# Designing a nanobody against a bacterial antibiotic biosynthesis monooxygenase

The target is a bacterial antibiotic biosynthesis monooxygenase: MTGRRPVLAGLALAMLGGPAFAKEIGRVEELFPTYGLIGKMKAKPGMGPALVKILTAGAGEMPGCMAYLVAHEAKDPDAIWITELWDSKESHAASLKLPSVQEAIAKGRPMIAGFELSVETVPVIDTARN

The starting nanobody, numbered sequentially along its chain, is: QWQLVESGGGLVQAGGSLRLSCTASGFTFSDVDMGWYRQTAGNEREWVAFINSDGSTNYADSVKGRFTISRDNAKNTVYLQMNSLKPEDTAVYYCAAFREGWFSKDHWGQGTPVTVSS

Computed backbone of the complex, before any changes:
């Protein structure tokens, strides 16, 4: 679960008639993720559902998080995929200092058997291809 | 090679105190996060306390107010001061070291047993 992001506040301020291009640039930064993570972890046998519960509990109140998607692999509930999109790498780094995130990581680590994939990404949105 | 060695476990009566130590070697201690975990027979390891590389701390609800984690970067050592011990605190206590985030490799000590008699 994600916390409220400043993007909505920026949109509300644009309704009040500020400089359009400066607000568009600010909204573009807030509307586009600049940093992404895709990972796959393997829970210890039978621990996948409990681990997903911990992963989702830690996701609240993460400023700058634009997407946090946690999924069981369809044929293996102990294989867990995580896809994250952030407004910046710095916001992701700051989230790792949040007490709720630290607690979730600390609780979840003993349930993890291993990591199969961990990739940083640079999200790309190309609307020019209409 | 990362090495973690716990000490300070033993037998103590309920209401008593113990101080656990964990000495680290093989890495730059000031750069990593440290934690204490515990395990009872037939259960998975349970998180107890966490101390960030910058010294900030967090605790499991079951120990908050009774246990204190601290670190001494000059001695490459993390401590767990356990006060007001209860029989439910009986477990093998493990020290852990890791970098930030879900996808960092964990390093664990061999554990030190703590028994709290009623």
């Amino acid at each position: 679960m994600t916390g409220r992001r400043p993007v909505l506040a920026g949109l509300a301020l644009a309704m009040l008639g500020g400089p359009a291009f400066a607000k568009e640039i600010g909204r573009v930064e807030e509307l586009f993720p600049t940093y992404g993570l895709i990972g796959k972890m393997k829970a210890k046998p039978g621990m996948g559902p409990a681990l997903v519960k911990i992963l989702t509990a830690g996701a609240g109140e993460m400023p700058g998080c634009m997407a946090y998607l946690v999924a069981h692999e369809a044929k293996d509930p102990d294989a867990i995929w995580i896809t994250e999109l952030w407004d910046s790498k710095e916001s992701h780094a700051a989230s790792l200092k949040l007490p709720s995130v630290q607690e979730a990581i600390a609780k979840g680590r003993p349930m993890i058997a291993g990591f199969e994939l961990s990739v940083e990404t640079v999200p790309v949105i190309d609307t020019a291809r209409n | 090679q990362w090495q973690l060695v716990e000490s300070g476990g033993g037998l103590v009566q309920a209401g008593g105190s113990l101080r656990l130590s964990c000495t680290a070697s093989g890495f730059t201690f000031s750069d990593v996060d440290m934690g204490w975990y515990r395990q009872t027979a037939g259960n998975e390891r349970e998180w107890v306390a966490f101390i960030n590389s910058d010294g900030s701390t967090n605790y499991a609800d079951s120990v908050k107010g009774r246990f204190t984690i601290s670190r001494d970067n000059a001695k490459n050592t993390v401590y767990l001061q356990m006060n007001s011990l209860k029989p439910e605190d009986t477990a093998v206590y493990y020290c852990a070291a890791f970098r930030e985030g879900w996808f960092s490799k964990d390093h664990w000590g061999q554990g030190t047993p703590v028994t709290v008699s009623s």

Every structure and outcome here comes from computational prediction, and none is measured in an experiment.

## 1. Asn52→Tyr and Phe103→Leu

The starting nanobody, our first baseline, has no reliable placement on the target, so its contacts are unknown. What happens if Asn52→Tyr in its CDR2 loop is combined with Phe103→Leu in CDR3?

The pair is predicted to be damaging and is dropped. Placement remains uncertain, and neither mutation can be blamed alone.

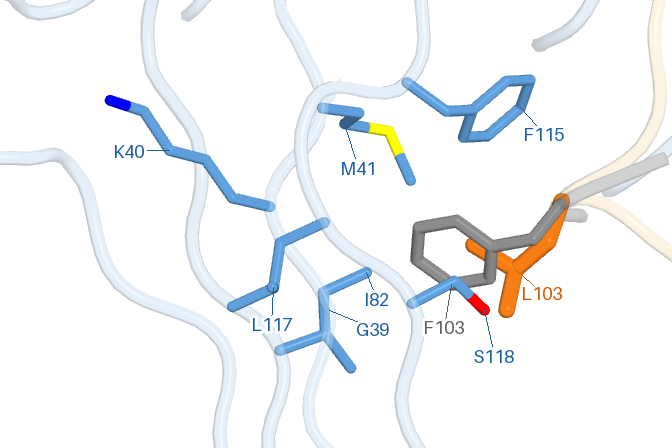
Phe103→Leu, with the old side chain in gray, the new one in orange, and target residues including Met41, Ile82 and Phe115 in blue. In every panel, a dashed line is a polar contact in that particular model; the description keeps to bonds found in a majority of the models.

## 2. Asn58→Asp and Phe98→Tyr

Asn58→Asp adds a negative charge to CDR2, while Phe98→Tyr adds a hydroxyl to CDR3. How does the baseline respond to these modest changes?

Together they are predicted to destabilize the complex, so neither stays. There are no trustworthy contacts to explain why.

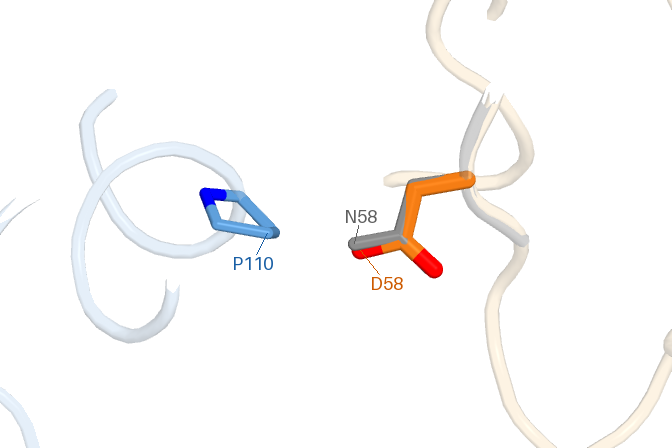
Asn58→Asp with target Pro110, the old binder overlaid on the new pose.

## 3. Arg99→Leu

What if Arg99→Leu replaces a long, positive CDR3 side chain with a hydrophobic one?

The prediction is a damaging effect, and arginine remains. With the nanobody's position still unresolved, the cause is unclear.

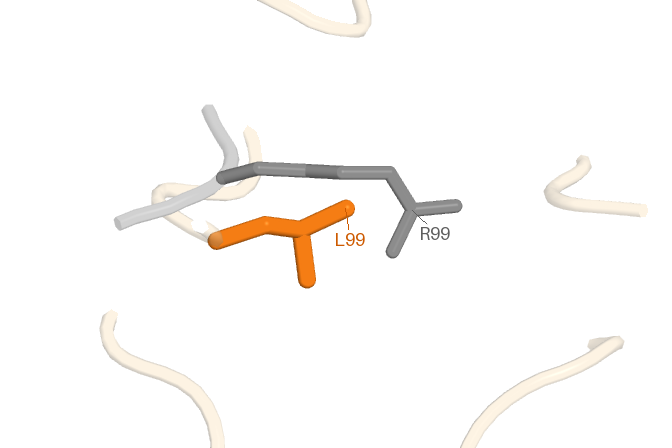
Arg99→Leu, with no target residue near enough to draw.

## 4. Phe98→Leu and Asp106→Leu

Phe98→Leu removes an aromatic ring from CDR3, and Asp106→Leu removes a charge. Does a more aliphatic loop suit this target?

This variant is predicted to destabilize the complex and is set aside. It offers no dependable pose from which to read a reason.

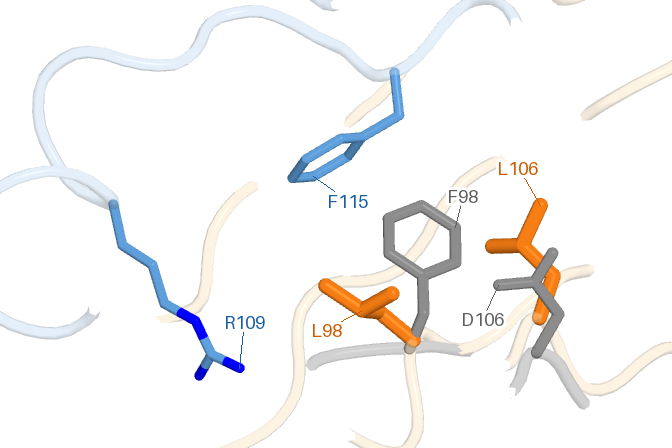
Phe98→Leu and Asp106→Leu with target Arg109 and Phe115, the old binder overlaid on the new pose.

## 5. Gly101→Asn

Glycine gives a loop unusual freedom to bend. What comes of adding a polar side chain to CDR3 through Gly101→Asn?

The mutation is predicted to be damaging, so glycine stays. Backbone freedom may matter here, though the structures are too uncertain to show it.

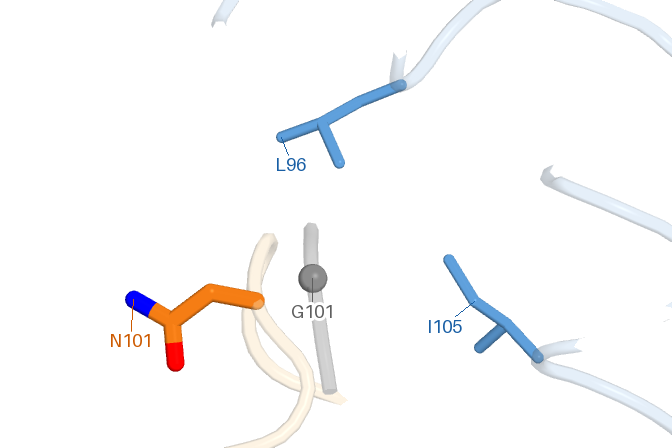
Gly101→Asn with target Leu96 and Ile105.

## 6. Phe50→Tyr and Asn52→Gln

In CDR2, Phe50→Tyr keeps a ring and Asn52→Gln keeps an amide, each slightly enlarged. How does this conservative pair fare?

It is predicted to destabilize the complex, leaving the starting sequence as the baseline. Again, no clear binding mode emerges to account for the result.

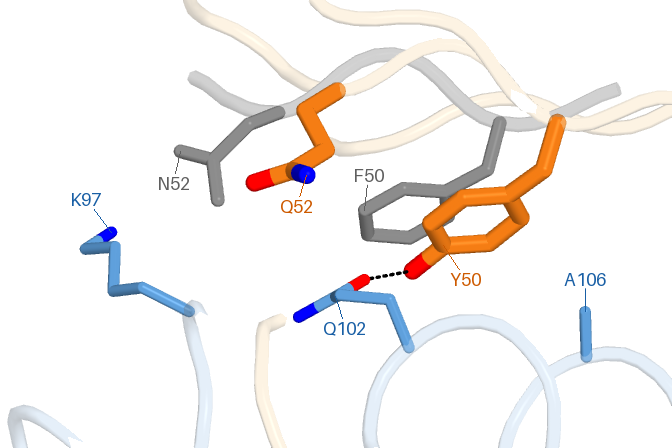
Phe50→Tyr and Asn52→Gln with target Lys97, Gln102 and Ala106.

## 7. Phe98→Gly and Ser104→Glu

Suppose CDR3 loses a side chain through Phe98→Gly and gains an acid through Ser104→Glu. Which way does the prediction move?

The combination is predicted to be damaging and is discarded. The pose stays unsettled, and the two effects cannot be separated.

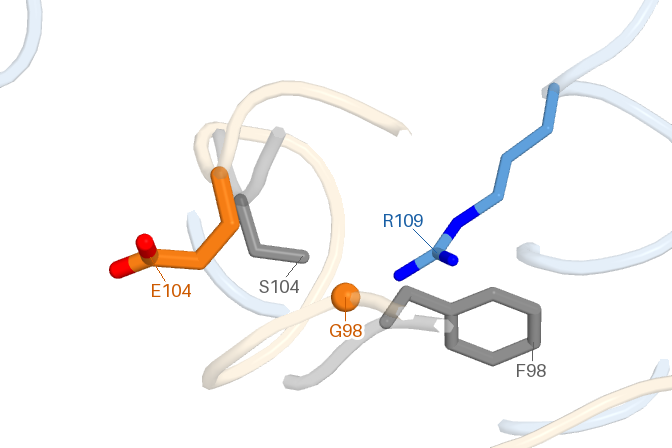
Phe98→Gly and Ser104→Glu with target Arg109.

## 8. Trp102→Ile

Trp102→Ile exchanges a bulky CDR3 ring system, whose contacts are unknown, for a compact, branched side chain. What does that do?

It is predicted to stabilize the complex greatly, and this variant becomes the baseline. The nanobody now takes a well-defined position, with its Ile102 nestled among target Met41, Leu55, Ile105 and Ile112. These residues form a hydrophobic pocket that probably accommodates isoleucine more readily than tryptophan. A larger hydrophobic residue is useful only where there is room for it.

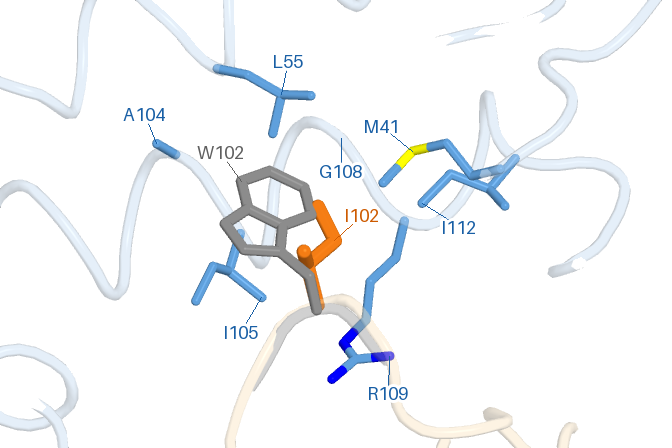
Trp102→Ile with target residues including Met41, Leu55, Ile105 and Ile112.

## 9. Asn52→Asp

In this baseline, the nanobody's Asn52 only grazes target Lys97 and Gln102. What follows when Asn52→Asp keeps the shape but adds a negative charge?

The mutation is predicted to be advantageous and joins Ile102 in the baseline. Asp52 forms a hydrogen bond to target Gln102. A carboxylate is a good acceptor, and the nearby positive charge of target Lys97 probably favors it too.

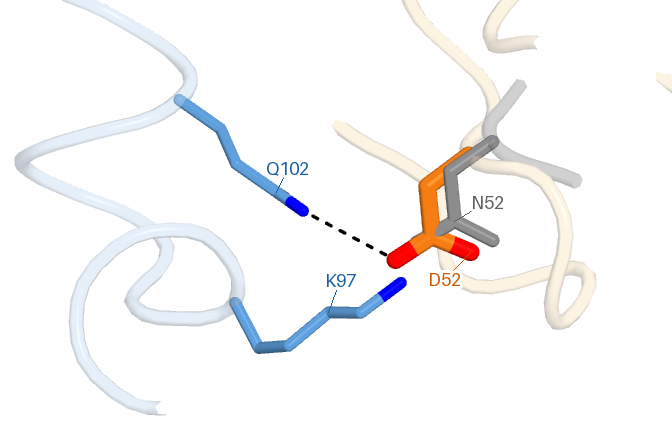
Asn52→Asp with target Lys97 and Gln102.

## 10. Lys105→Tyr

The nanobody's Lys105, in CDR3, makes glancing contact with target Phe115. What should we expect when Lys105→Tyr puts an aromatic ring there?

The variant is predicted to be severely damaging, so lysine stays. Tyr105 does rest against target Phe115, but the nanobody's framework residue Glu44 loses its packing against target Lys44. Accommodating the ring, or losing the charge, may disturb the wider fit. A local gain in contact need not improve the whole interface.

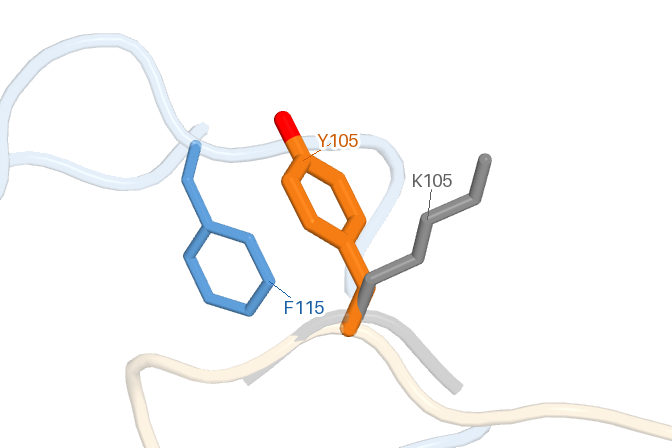
Lys105→Tyr with target Phe115.

## 11. Gly101→Ala and Ile102→Leu

The nanobody's Gly101 makes a backbone hydrogen bond to target Arg109, and its Ile102 occupies the hydrophobic pocket. How much do an added methyl group, Gly101→Ala, and a shifted branch, Ile102→Leu, matter?

They are predicted to destabilize the complex sharply, and neither is kept. The nanobody shifts, leaving its Ala101 brushing target Leu96 and its Leu102 without a consistent partner. Contacts from nanobody Glu44, Asp52 and Arg99 also disappear. The loop may need glycine's flexibility, isoleucine's shape or both, which this variant cannot distinguish.

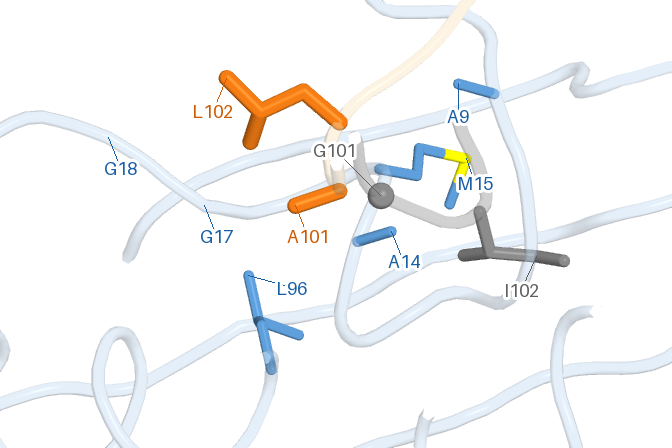
Gly101→Ala and Ile102→Leu with target residues including Ala14, Met15 and Leu96, the old binder overlaid on the new pose.

## 12. Phe103→Leu and Lys105→Leu

The nanobody's Phe103 lies across target strand residues Gly39, Lys40, Met41, Ile82, Phe115 and Ser118, while its Lys105 skims Phe115. What is the effect of Phe103→Leu together with Lys105→Leu?

The pair is predicted to be highly damaging, and the baseline stands. The nanobody can no longer be placed reliably. Leucine may cover the strands less well than a flat ring does, but the loss of Lys105 could also contribute.

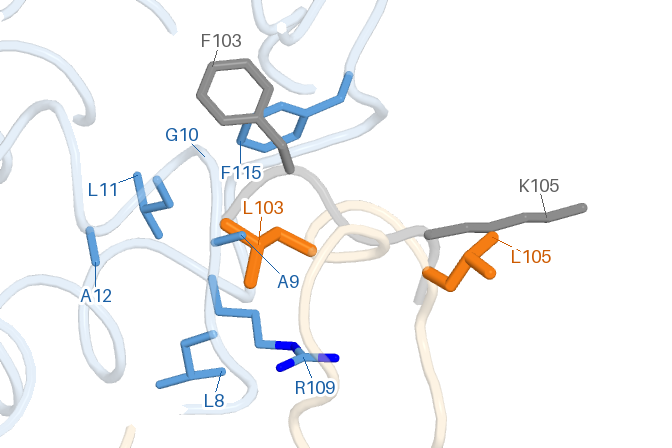
Phe103→Leu and Lys105→Leu with target residues including Leu8, Leu11, Arg109 and Phe115.

## 13. Phe103→Ser

Phe103→Ser changes only the nanobody residue lying across those strands. How does a small, polar side chain do there?

It is predicted to destabilize the complex greatly, so phenylalanine remains. Ser103 finds no lasting contact. Elsewhere, nanobody Glu44 loses its packing and salt bridge with target Lys44, and nanobody Asp52 loses its hydrogen bond to target Gln102. Since only one residue changes, the result suggests that its ring anchors much of the interface.

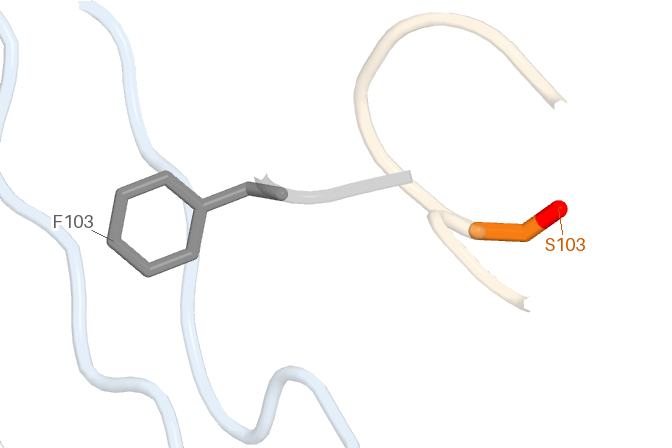
Phe103→Ser, the old binder overlaid on the new pose, with no target residue near enough to draw.

## 14. Ser104→Gln

The nanobody's Ser104 hydrogen-bonds to target Arg109 through both backbone and side chain. What happens when Ser104→Gln lengthens that side chain?

The mutation is predicted to be tolerated, with no clear gain, so the baseline keeps serine. Gln104 retains only the backbone bond, which suggests that the side-chain bond contributes little.

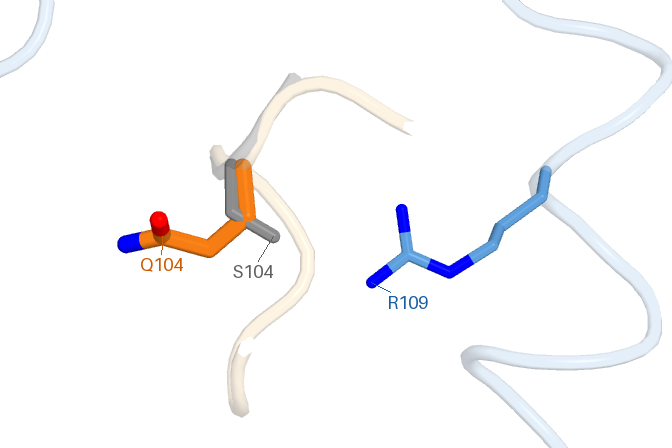
Ser104→Gln with target Arg109.

## 15. Phe98→Trp and Glu100→Pro

The nanobody's Phe98 leans on target Arg109, while its Glu100 contacts target Leu96 and forms a salt bridge with Lys97. Where does the balance fall when Phe98→Trp enlarges the ring and Glu100→Pro removes the charge?

The pair is predicted to be advantageous, and both mutations enter the baseline. Trp98 spreads over target Ile105, Ala106 and Arg109, whereas Pro100 only just reaches Leu96. Nanobody Asp106 also gains packing against Arg109. Lost along with the salt bridge are nanobody Glu44's packing against target Lys44 and the hydrogen bonds from nanobody Asn58 and Arg99 to target Pro99 and Arg109, respectively.

Broader coverage of the target helix, a stiffer loop or both may outweigh those losses, but neither mutation can take sole credit.

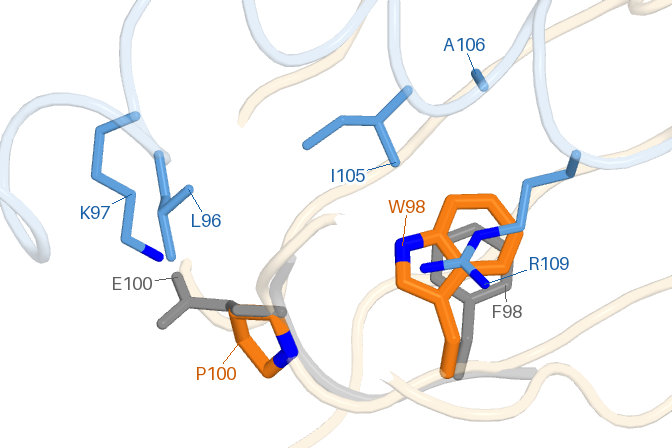
Phe98→Trp and Glu100→Pro with target Leu96, Lys97, Ile105, Ala106 and Arg109.

## 16. Asp106→Glu

The nanobody's Asp106 sits against target Arg109 and forms a salt bridge with it. Does the extra methylene of Asp106→Glu make a difference?

The change is predicted to be tolerated but essentially neutral, and aspartate stays. Glu106 preserves both the packing and the salt bridge, although nanobody Ser104 loses its side-chain hydrogen bond to Arg109. Either acid appears able to reach the flexible arginine.

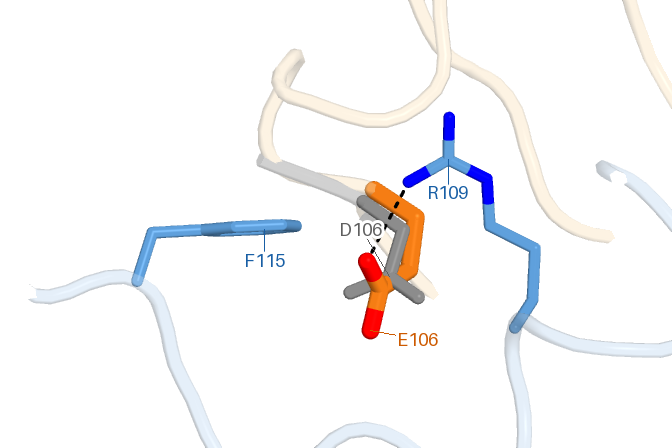
Asp106→Glu with target Arg109 and Phe115.

## What does this target want from a binder?

The best design carries Asn52→Asp, Phe98→Trp, Glu100→Pro and Trp102→Ile. It has a confidently modelled interface and is predicted to form a far more stable complex than the starting nanobody.

Its sequence is: QWQLVESGGGLVQAGGSLRLSCTASGFTFSDVDMGWYRQTAGNEREWVAFIDSDGSTNYADSVKGRFTISRDNAKNTVYLQMNSLKPEDTAVYYCAAWRPGIFSKDHWGQGTPVTVSS

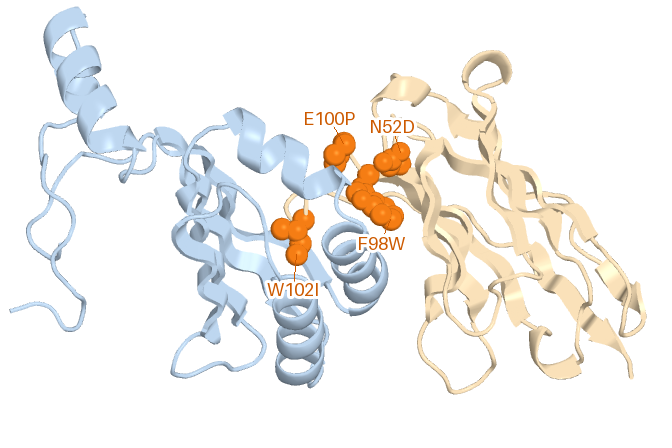
The whole final complex, with the target in pale blue, the binder in pale orange, and side chains that differ from the start as orange spheres.

Above all, the predictions favor well-fitted hydrophobic anchors in CDR3: a compact isoleucine at 102 for the pocket formed by target Met41, Leu55 and Ile105, and an aromatic phenylalanine at 103 for the neighboring strands. Around target Arg109, they favor backbone hydrogen bonds from nanobody positions 101 and 104, and tryptophan at 98 when accompanied by proline at 100. There is some latitude, with serine or glutamine accepted at 104 and either acid at 106.

In CDR2, they favor a short acid at 52. In the final model, Asp52 bonds to target Gln102 and joins nanobody Ser53 and Asp54 in engaging target Lys97. The nanobody's Tyr37, Arg45, Trp47 and Phe50 line the target's helical stretch from Gln102 to Pro110, though no variant tests them individually.

The predictions argue against tryptophan at nanobody position 102, serine at 103 and tyrosine at 105. They also counsel caution with Gly101, since both variants that replace it fare worse. Around these anchors, even conservative mutations made together can upset the whole modelled interface.